A helical tyrosine, offering both an aromatic face and a hydrogen-bonding hydroxyl, stands out in this site on a Bacteroidota peptidyl-prolyl cis-trans isomerase. The binder is a nanobody, numbered sequentially along its chain rather than by an antibody scheme. All structures and effects on binding are a prediction model's plausible guesses, not measurements.

Target: MKTKIVLFFAIGMLISCMNPQPRKPVSIKTVSEDETSILLNKSIIKNEEAVFKALMAKDSLTAYIASPNGFWYTYNVKSTNLQLPEVGDKILYTFDVFNVENNLIYGAQEIGLQSYVVDKQELLEGLRNGLKLMHEGDVVTFLFPSHKVYGYAGDQNKIGINQSLIYKVQLIKINKKNESN

Starting binder: QVQLVESGGGLVQPGGSLRLSCAASGFNIMFNAMNWVRQPPGKGLEWVSGIEGGRGNTVYADSVEGRFTIIRDNDKKMVYLQMTSLKTEDTAVYYCAKDLVFGDEEALEDLQHEGQGTQVTVSS

Here is the predicted structure of the unmutated complex.
């Protein structure tokens, strides 16, 4: 019903000439749609964050860290290594993907060993920022809101629209580039 | 064992269409970026298109955007390049590549050694 006002929109241009107004509703539909889209996105993010906050509250013995990049994480294994991935380093890692009910969606065996040259290859925003927090030998669990991973589109397989995910990531090796400056 | 086999090349007239295929084995194409690169006669390798391993977002070189479409079929373990409105400038050997590293000439040279590619010739 509301999306079928296209007919009135064409007539509205002619009426605008016959009935001039200082404040035309020229972009009311466009501005309203933009504002509605922004508010919906914020609501989706807020709801997903509330789900993770409730999950973390139930897992009260686990120390979760809030990232400024919009996700939470905790160490399953924290290595004593001090090296972090830097631009151009080649890292090797594996990961498992879970839903928020902690059911496995994709296991590391199915996904296979992953190789990533830092900031020289495409990677989902959550993983790209998450891997930069890890030292060689770390195992970290990440709580990713949907917009940090598959977002609205999902993966057209097992991951749906706006699906928050839990990643368990093992950083196996950092091969430093000689030219890492 | 990672193996990529290109096919579907041929001779076509300007304005024509062609679909290239890349059969992938030894890895899961859902979780790895896949790319098409090409080598025009007497020139170096040139990146054409890519599909992200995550969301499956697609990216195209300016010279082919709007004419070429990269397609991933996870069930068949295939990556396609649907080419339309072909130009003589599109004449090249086409290669598919797993997880191509941007700005790495060495990675591009390795690609030439790993596969034979498929020849596309656009001429009247």
């Amino acid at each position: 019903m509301k999306t079928k006002i296209v007919l009135f929109f064409a007539i509205g241009m002619l009426i605008s000439c016959m009935n001039p107004q200082p404040r035309k509703p020229v972009s009311i539909k466009t501005v309203s749609e933009d504002e509605t889209s922004i508010l919906l996105n914020k609501s989706i993010i807020k709801n997903e964050e509330a789900v993770f906050k409730a999950l973390m509250a139930k897992d009260s013995l686990t120390a979760y860290i809030a990232s400024p990049n919009g996700f939470w994480y905790t160490y399953n294994v924290k290595s004593t290594n001090l090296q972090l991935p830097e631009v151009g380093d080649k890292i090797l890692y594996t990961f498992d993907v879970f839903n928020v009910e902690n059911n496995l969606i994709y296991g590391a065996q199915e996904i296979g060993l992953q190789s990533y040259v830092v900031d020289k290859q495409e990677l989902l925003e959550g993983l790209r920022n998450g891997l930069k927090l890890m030292h060689e030998g770390d195992v970290v669990t990440f709580l990713f809101p949907s917009h940090k991973v598959y977002g609205y589109a999902g993966d057209q397989n097992k991951i749906g629209i706006n699906q928050s995910l839990i990643y368990k990531v093992q950083l196996i090796k950092i091969n430093k580039k000689n030219e890492s400056n | 064992q990672v193996q990529l086999v290109e096919s579907g090349g041929g001779l076509v007239q300007p304005g024509g269409s062609l679909r290239l295929s890349c059969a992938a084995s030894g890895f899961n194409i859902m979780f790895n970026a896949m790319n098409w690169v090409r080598q025009p006669p007497g020139k170096g390798l040139e990146w054409v298109s890519g599909i992200e391993g995550g969301r499956g977002n697609t990216v195209y070189a300016d010279s082919v955007e709007g004419r070429f479409t990269i397609i991933r079929d996870n069930d068949k373990k295939m990556v396609y390049l649907q080419m339309t409105s072909l130009k003589t400038e599109d004449t090249a050997v086409y290669y598919c590549a797993k997880d191509l590293v941007f700005g790495d000439e060495e990675a591009l040279e390795d690609l030439q050694h790993e596969g034979q590619g498929t020849q596309v010739t656009v001429s009247s």

Each trial is compared with the reference, the best design up to that point.

## Trial 1: Val101

The swap p.Val101Gly removes a binder side chain that rests against target Val117 and Gln121. Predicted affinity falls. The model finds no reliable placement for the variant, probably because glycine gives up nonpolar contact and loosens the loop.

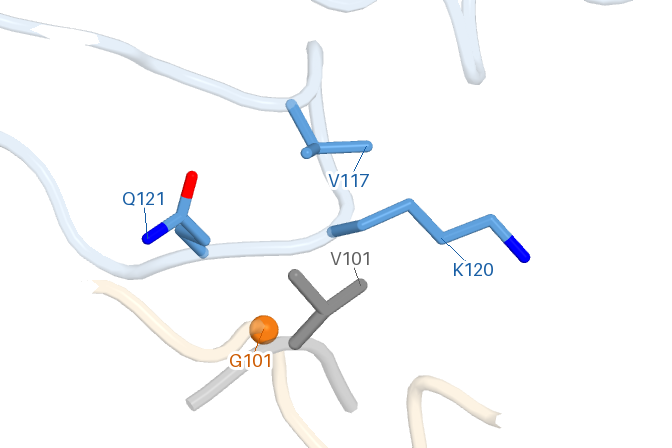
The swap p.Val101Gly, with the old side chain gray, the new residue orange and target Val117, Lys120 and Gln121 blue. The close-ups each come from a single predicted structure, whose polar contacts are dashed; some don't hold up in repeat predictions, and the text doesn't count them.

## Trial 2: Asn32

In p.Asn32Ser, a binder residue that grazes target Gln114 becomes smaller. The swap is predicted to be helpful and enters the reference. Serine also only brushes Gln114, but the binder shifts and its Phe31 meets target Phe95. The smaller residue may let its neighbour settle in.

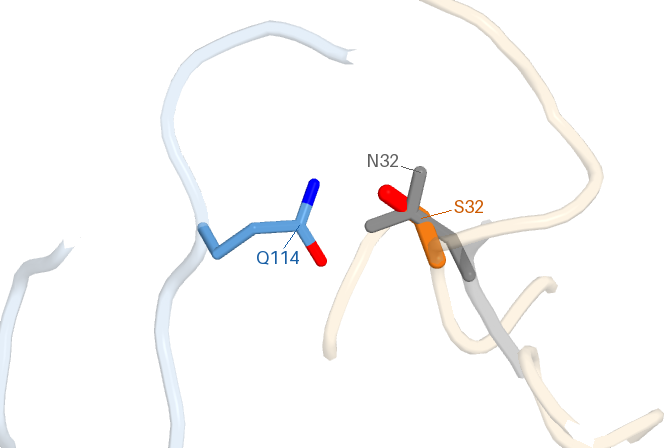
The swap p.Asn32Ser beside target Gln114.

## Trial 3: Arg55

Binder Arg55, replaced in p.Arg55Gly, lies against target Leu124 and Tyr150 and hydrogen-bonds to the backbone of Val149 and Tyr150. By the model, the variant is far less likely to bind. No dependable pose emerges, presumably because glycine supplies neither the packing surface nor the side-chain donors.

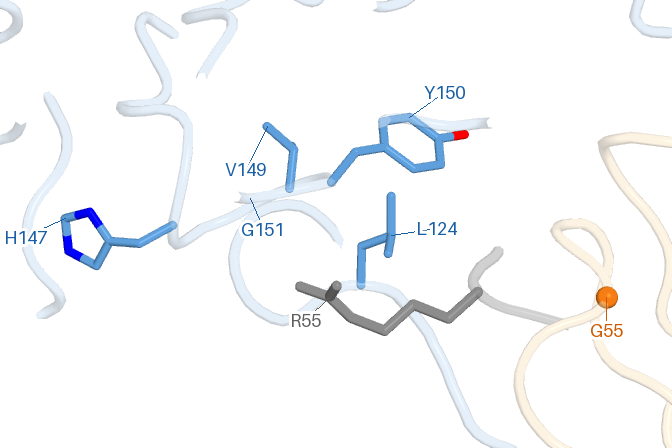
The p.Arg55Gly variant laid onto the earlier pose, near target Leu124, Val149 and Tyr150.

## Trial 4: Gly54

With p.Gly54His, a ring appears where the binder only skims target Leu124 and Tyr150. Predicted affinity rises sharply, and this becomes the reference. His54 packs against both and hydrogen-bonds to Tyr150, while binder Arg55 loses its packing there. A polar ring seems well matched to the tyrosine's dual character.

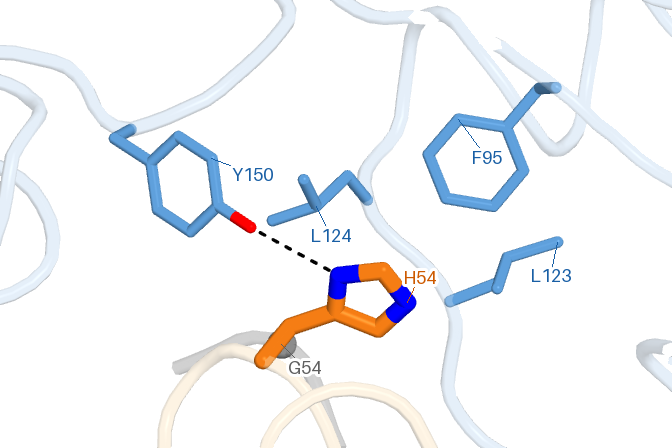
The swap p.Gly54His among target Phe95, Leu123, Leu124 and Tyr150.

## Trial 5: Asp99

The swap p.Asp99Leu replaces a binder residue that touches target Ser115 and hydrogen-bonds through its backbone to Gln121. It is predicted to be very harmful. The pose becomes uncertain; leucine has the same backbone groups, so the aspartate side chain may help shape the loop.

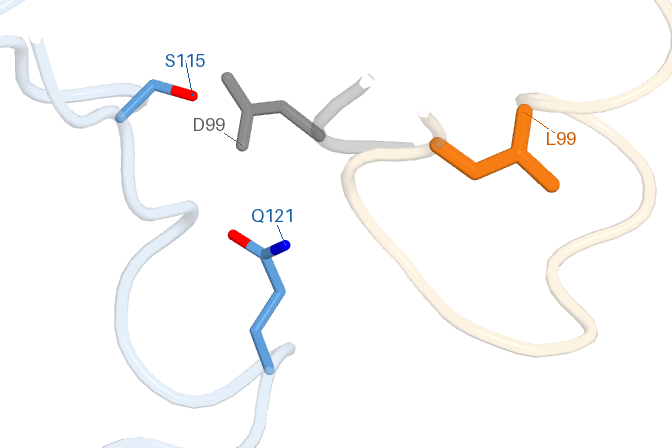
The swap p.Asp99Leu with target Ser115 and Gln121.

## Trial 6: Val101

Binder Val101 now contacts target Val117, Lys120 and Gln121, and p.Val101Asp puts a charge there. Predicted affinity falls steeply. Aspartate finds no lasting partner, the pose moves, and binder Asn28 loses its backbone bonds to target Glu110 and Ile111. Despite the nearby lysine, this patch apparently prefers a nonpolar side chain.

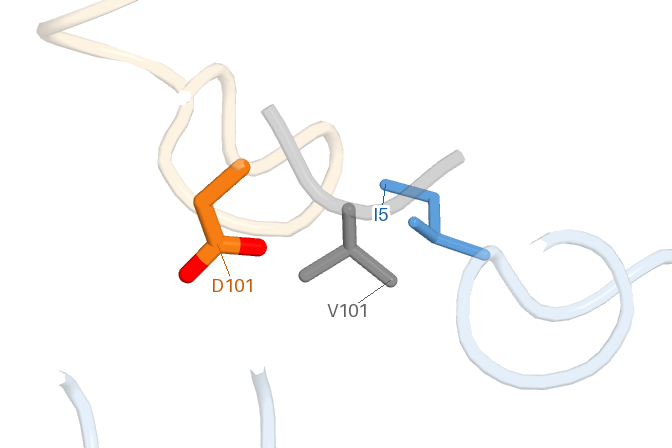
The swap p.Val101Asp, with the old binder laid onto the new pose and target Ile5 drawn.

## Trial 7: Leu100

In p.Leu100Asn, a short amide replaces a binder leucine whose backbone bonds to target Gln121. The model makes this variant much less likely to bind. Asn100 merely packs against Gln121, binder Asp99 loses target Ser115 and its Gln121 bond, and binder Val101 leaves target Val117. Asparagine may distort the loop, outweighing a new bond from binder Asn57 to target Glu122.

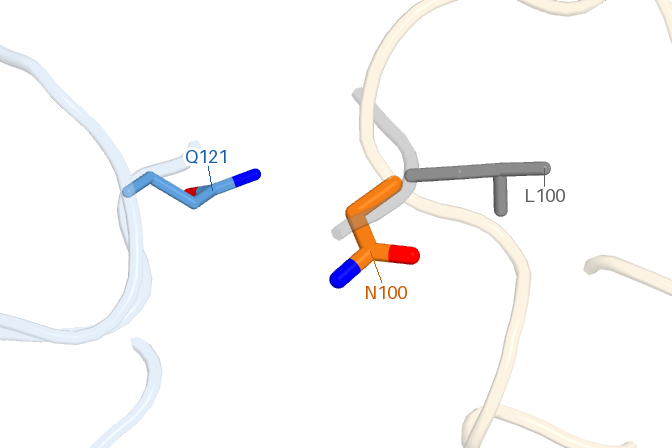
The swap p.Leu100Asn next to target Gln121.

## Trial 8: Phe31

The swap p.Phe31Tyr adds a hydroxyl to a binder ring nestled among target Phe95, Tyr106 and Ile111. A large fall in predicted affinity follows. The binder cannot be placed with confidence, suggesting that this hydrophobic cluster lacks room or a partner for the hydroxyl.

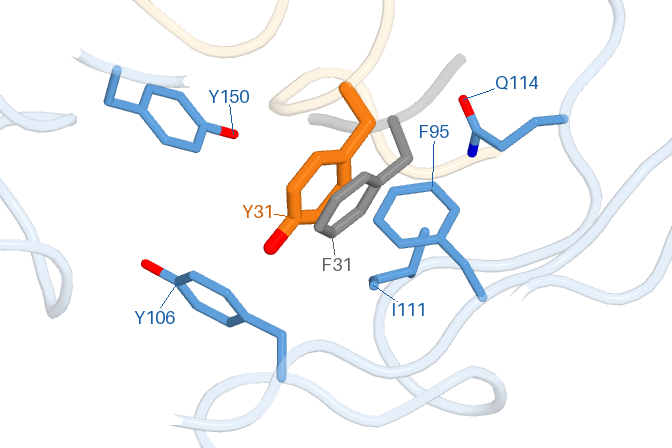
The swap p.Phe31Tyr amid target Phe95, Tyr106 and Ile111.

## Trial 9: Asn28 and Asp99

Here p.Asn28Pro accompanies p.Asp99Ser. Binder Asn28 packs and pairs backbones with target Glu110 and Ile111, also bonding to Glu110 by side chain; binder Asp99 contacts target Ser115 and Gln121. Together the swaps are predicted to be very harmful. No trustworthy pose remains. Proline's missing backbone NH is a plausible cause, but this trial cannot divide the blame.

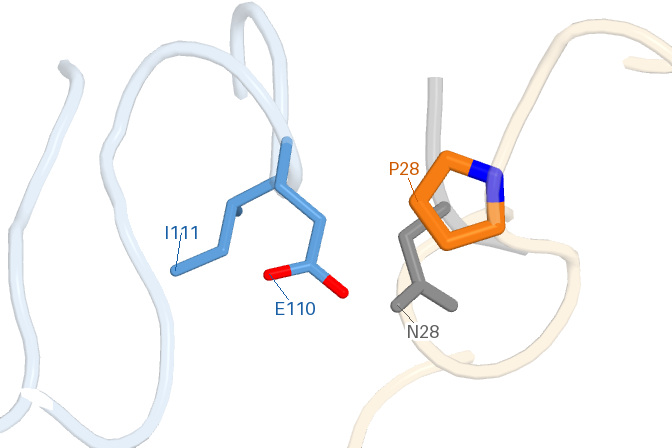
The swap p.Asn28Pro by target Glu110 and Ile111.

## Trial 10: Ser32

Binder Ser32, in faint contact with target Gln114, is lengthened by p.Ser32Gln. Binding becomes far less likely, by the model. Gln32 bonds to the backbone of target Leu113, and binder Phe31's backbone to target Gln114, but binder Asn28 loses its backbone pairing. The larger residue seems to gain hydrogen bonds at the expense of better ones.

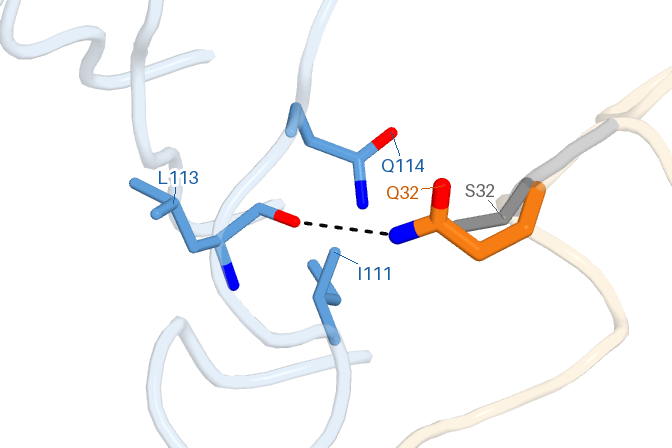
The swap p.Ser32Gln near target Ile111, Leu113 and Gln114.

## Trial 11: Met30

The swap p.Met30Arg brings a positive charge to a binder position lying against target Asp155 and Asn157. It is predicted to be harmless but no better, so the reference keeps methionine. Arginine still touches Asn157 and bonds to the backbone of Asp155, apparently an even trade.

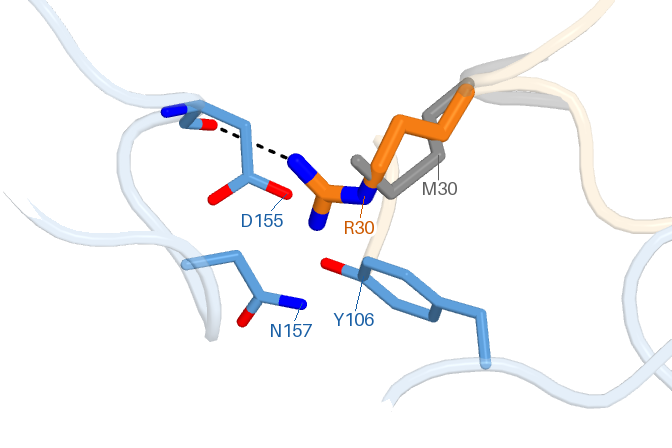
The swap p.Met30Arg with target Tyr106, Asp155 and Asn157.

## Trial 12: Asn28

Now p.Asn28Pro comes alone, at the binder's backbone pairing with target Glu110 and Ile111. Predicted affinity falls a long way. Proline touches both residues but bonds to neither, consistent with its missing NH and rigid ring. Binder Lys98 and Asp99 also lose their holds on target Leu113, Ser115 and Gln121, although binder Asn57 gains a bond to target Glu122.

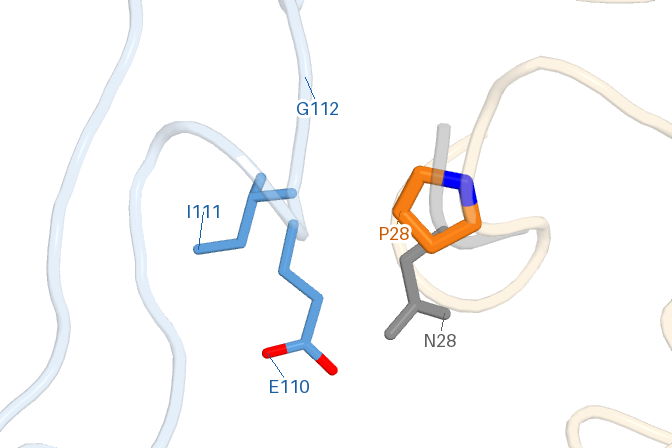
The swap p.Asn28Pro alongside target Glu110, Ile111 and Gly112.

## Trial 13: Gly53 and Leu100

This trial combines p.Gly53Arg, at a binder position without stable target contact, and p.Leu100Gln, where the backbone bonds to target Gln121. The pair is predicted to be helpful, and both join the reference. Arg53 bonds to the backbone of target Glu122 and lies against Leu123, while Gln100 keeps its predecessor's bond. Binder Arg55 releases target Leu124 and Val149. The new arginine contacts could explain the gain, but neither swap is tested alone.

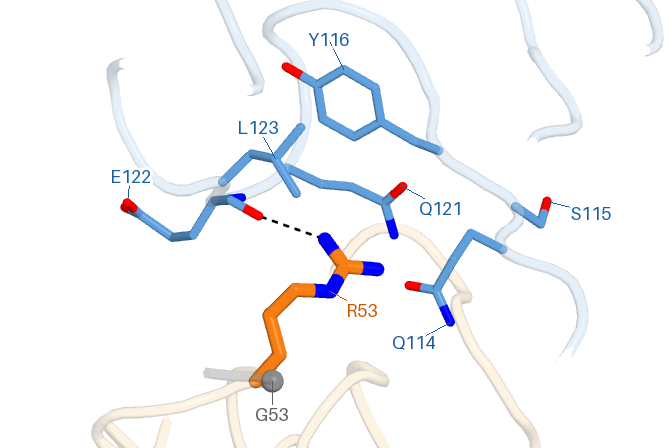
The swap p.Gly53Arg near target Gln121, Glu122 and Leu123.

## Trial 14: Phe27 and Lys98

The swaps are p.Phe27Tyr and p.Lys98Val. Binder Phe27 skirts target Glu110, Ile111 and Gly112, and binder Lys98 bonds to the backbone of target Leu113. By the model, the variant is less likely to bind. Tyr27 packs against Ile111 and Gly112, but Val98 has no steady partner and binder Asn28 loses its backbone bond to Ile111. These losses may outweigh new contacts from binder Met30 and Asn57 to target Asp155 and Glu122, respectively; each swap's share is unknown.

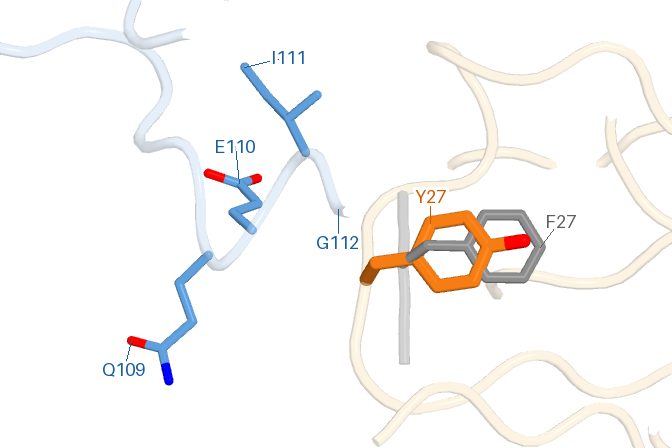
The swap p.Phe27Tyr beside target Glu110, Ile111 and Gly112.

## Trial 15: Gly26 and Arg53

In p.Gly26Ser with p.Arg53Lys, the binder's glycine grazes target Gly112, while its arginine engages target Glu122 and Leu123. Predicted affinity falls. Ser26 only brushes target Gln109 and Gly112, and Lys53 only skims target Gln114, Glu122 and Leu123. Lysine may lack the reach for arginine's hydrogen bond, though the serine could also contribute.

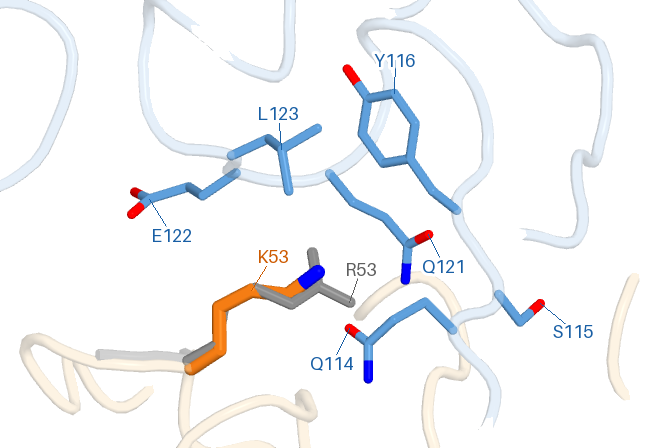
The swap p.Arg53Lys near target Gln114, Glu122 and Leu123.

## What this target wants

The best design carries p.Asn32Ser, p.Gly53Arg, p.Gly54His and p.Leu100Gln, and by the model is far more likely to bind than the start.

Final binder: QVQLVESGGGLVQPGGSLRLSCAASGFNIMFSAMNWVRQPPGKGLEWVSGIERHRGNTVYADSVEGRFTIIRDNDKKMVYLQMTSLKTEDTAVYYCAKDQVFGDEEALEDLQHEGQGTQVTVSS

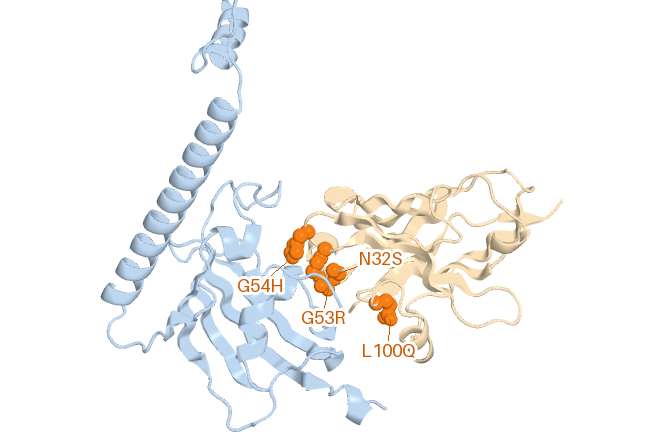
The final complex, with the target pale blue, the binder pale orange and side chains that differ from the start as orange spheres.

The predictions favor nonpolar binder side chains at two patches: Phe31 against target Phe95, Tyr106 and Ile111, and Val101 against target Val117, Lys120 and Gln121. At target Leu124 and Tyr150 they favor a polar ring, binder His54. Arginine suits binder position 53, though the evidence comes from paired swaps. Binder Arg55 matters before its neighbours change, and its later role is untested.

Backbone hydrogen bonds carry much of the remaining modelled interface: binder Asn28 with target Glu110 and Ile111, binder Lys98 with target Leu113, and binder positions 99 and 100 with target Gln121. In the binder, the predictions favor aspartate at 99, leucine or glutamine at 100 and a small residue at 32, while 30 accepts methionine or arginine.

They weigh against proline at 28, a hydroxyl on the ring at 31, glutamine at 32, glycine at 55, leucine at 99, asparagine at 100, and glycine or aspartate at 101. A new local contact appears to be a poor bargain when it costs the backbone pairing at binder Asn28.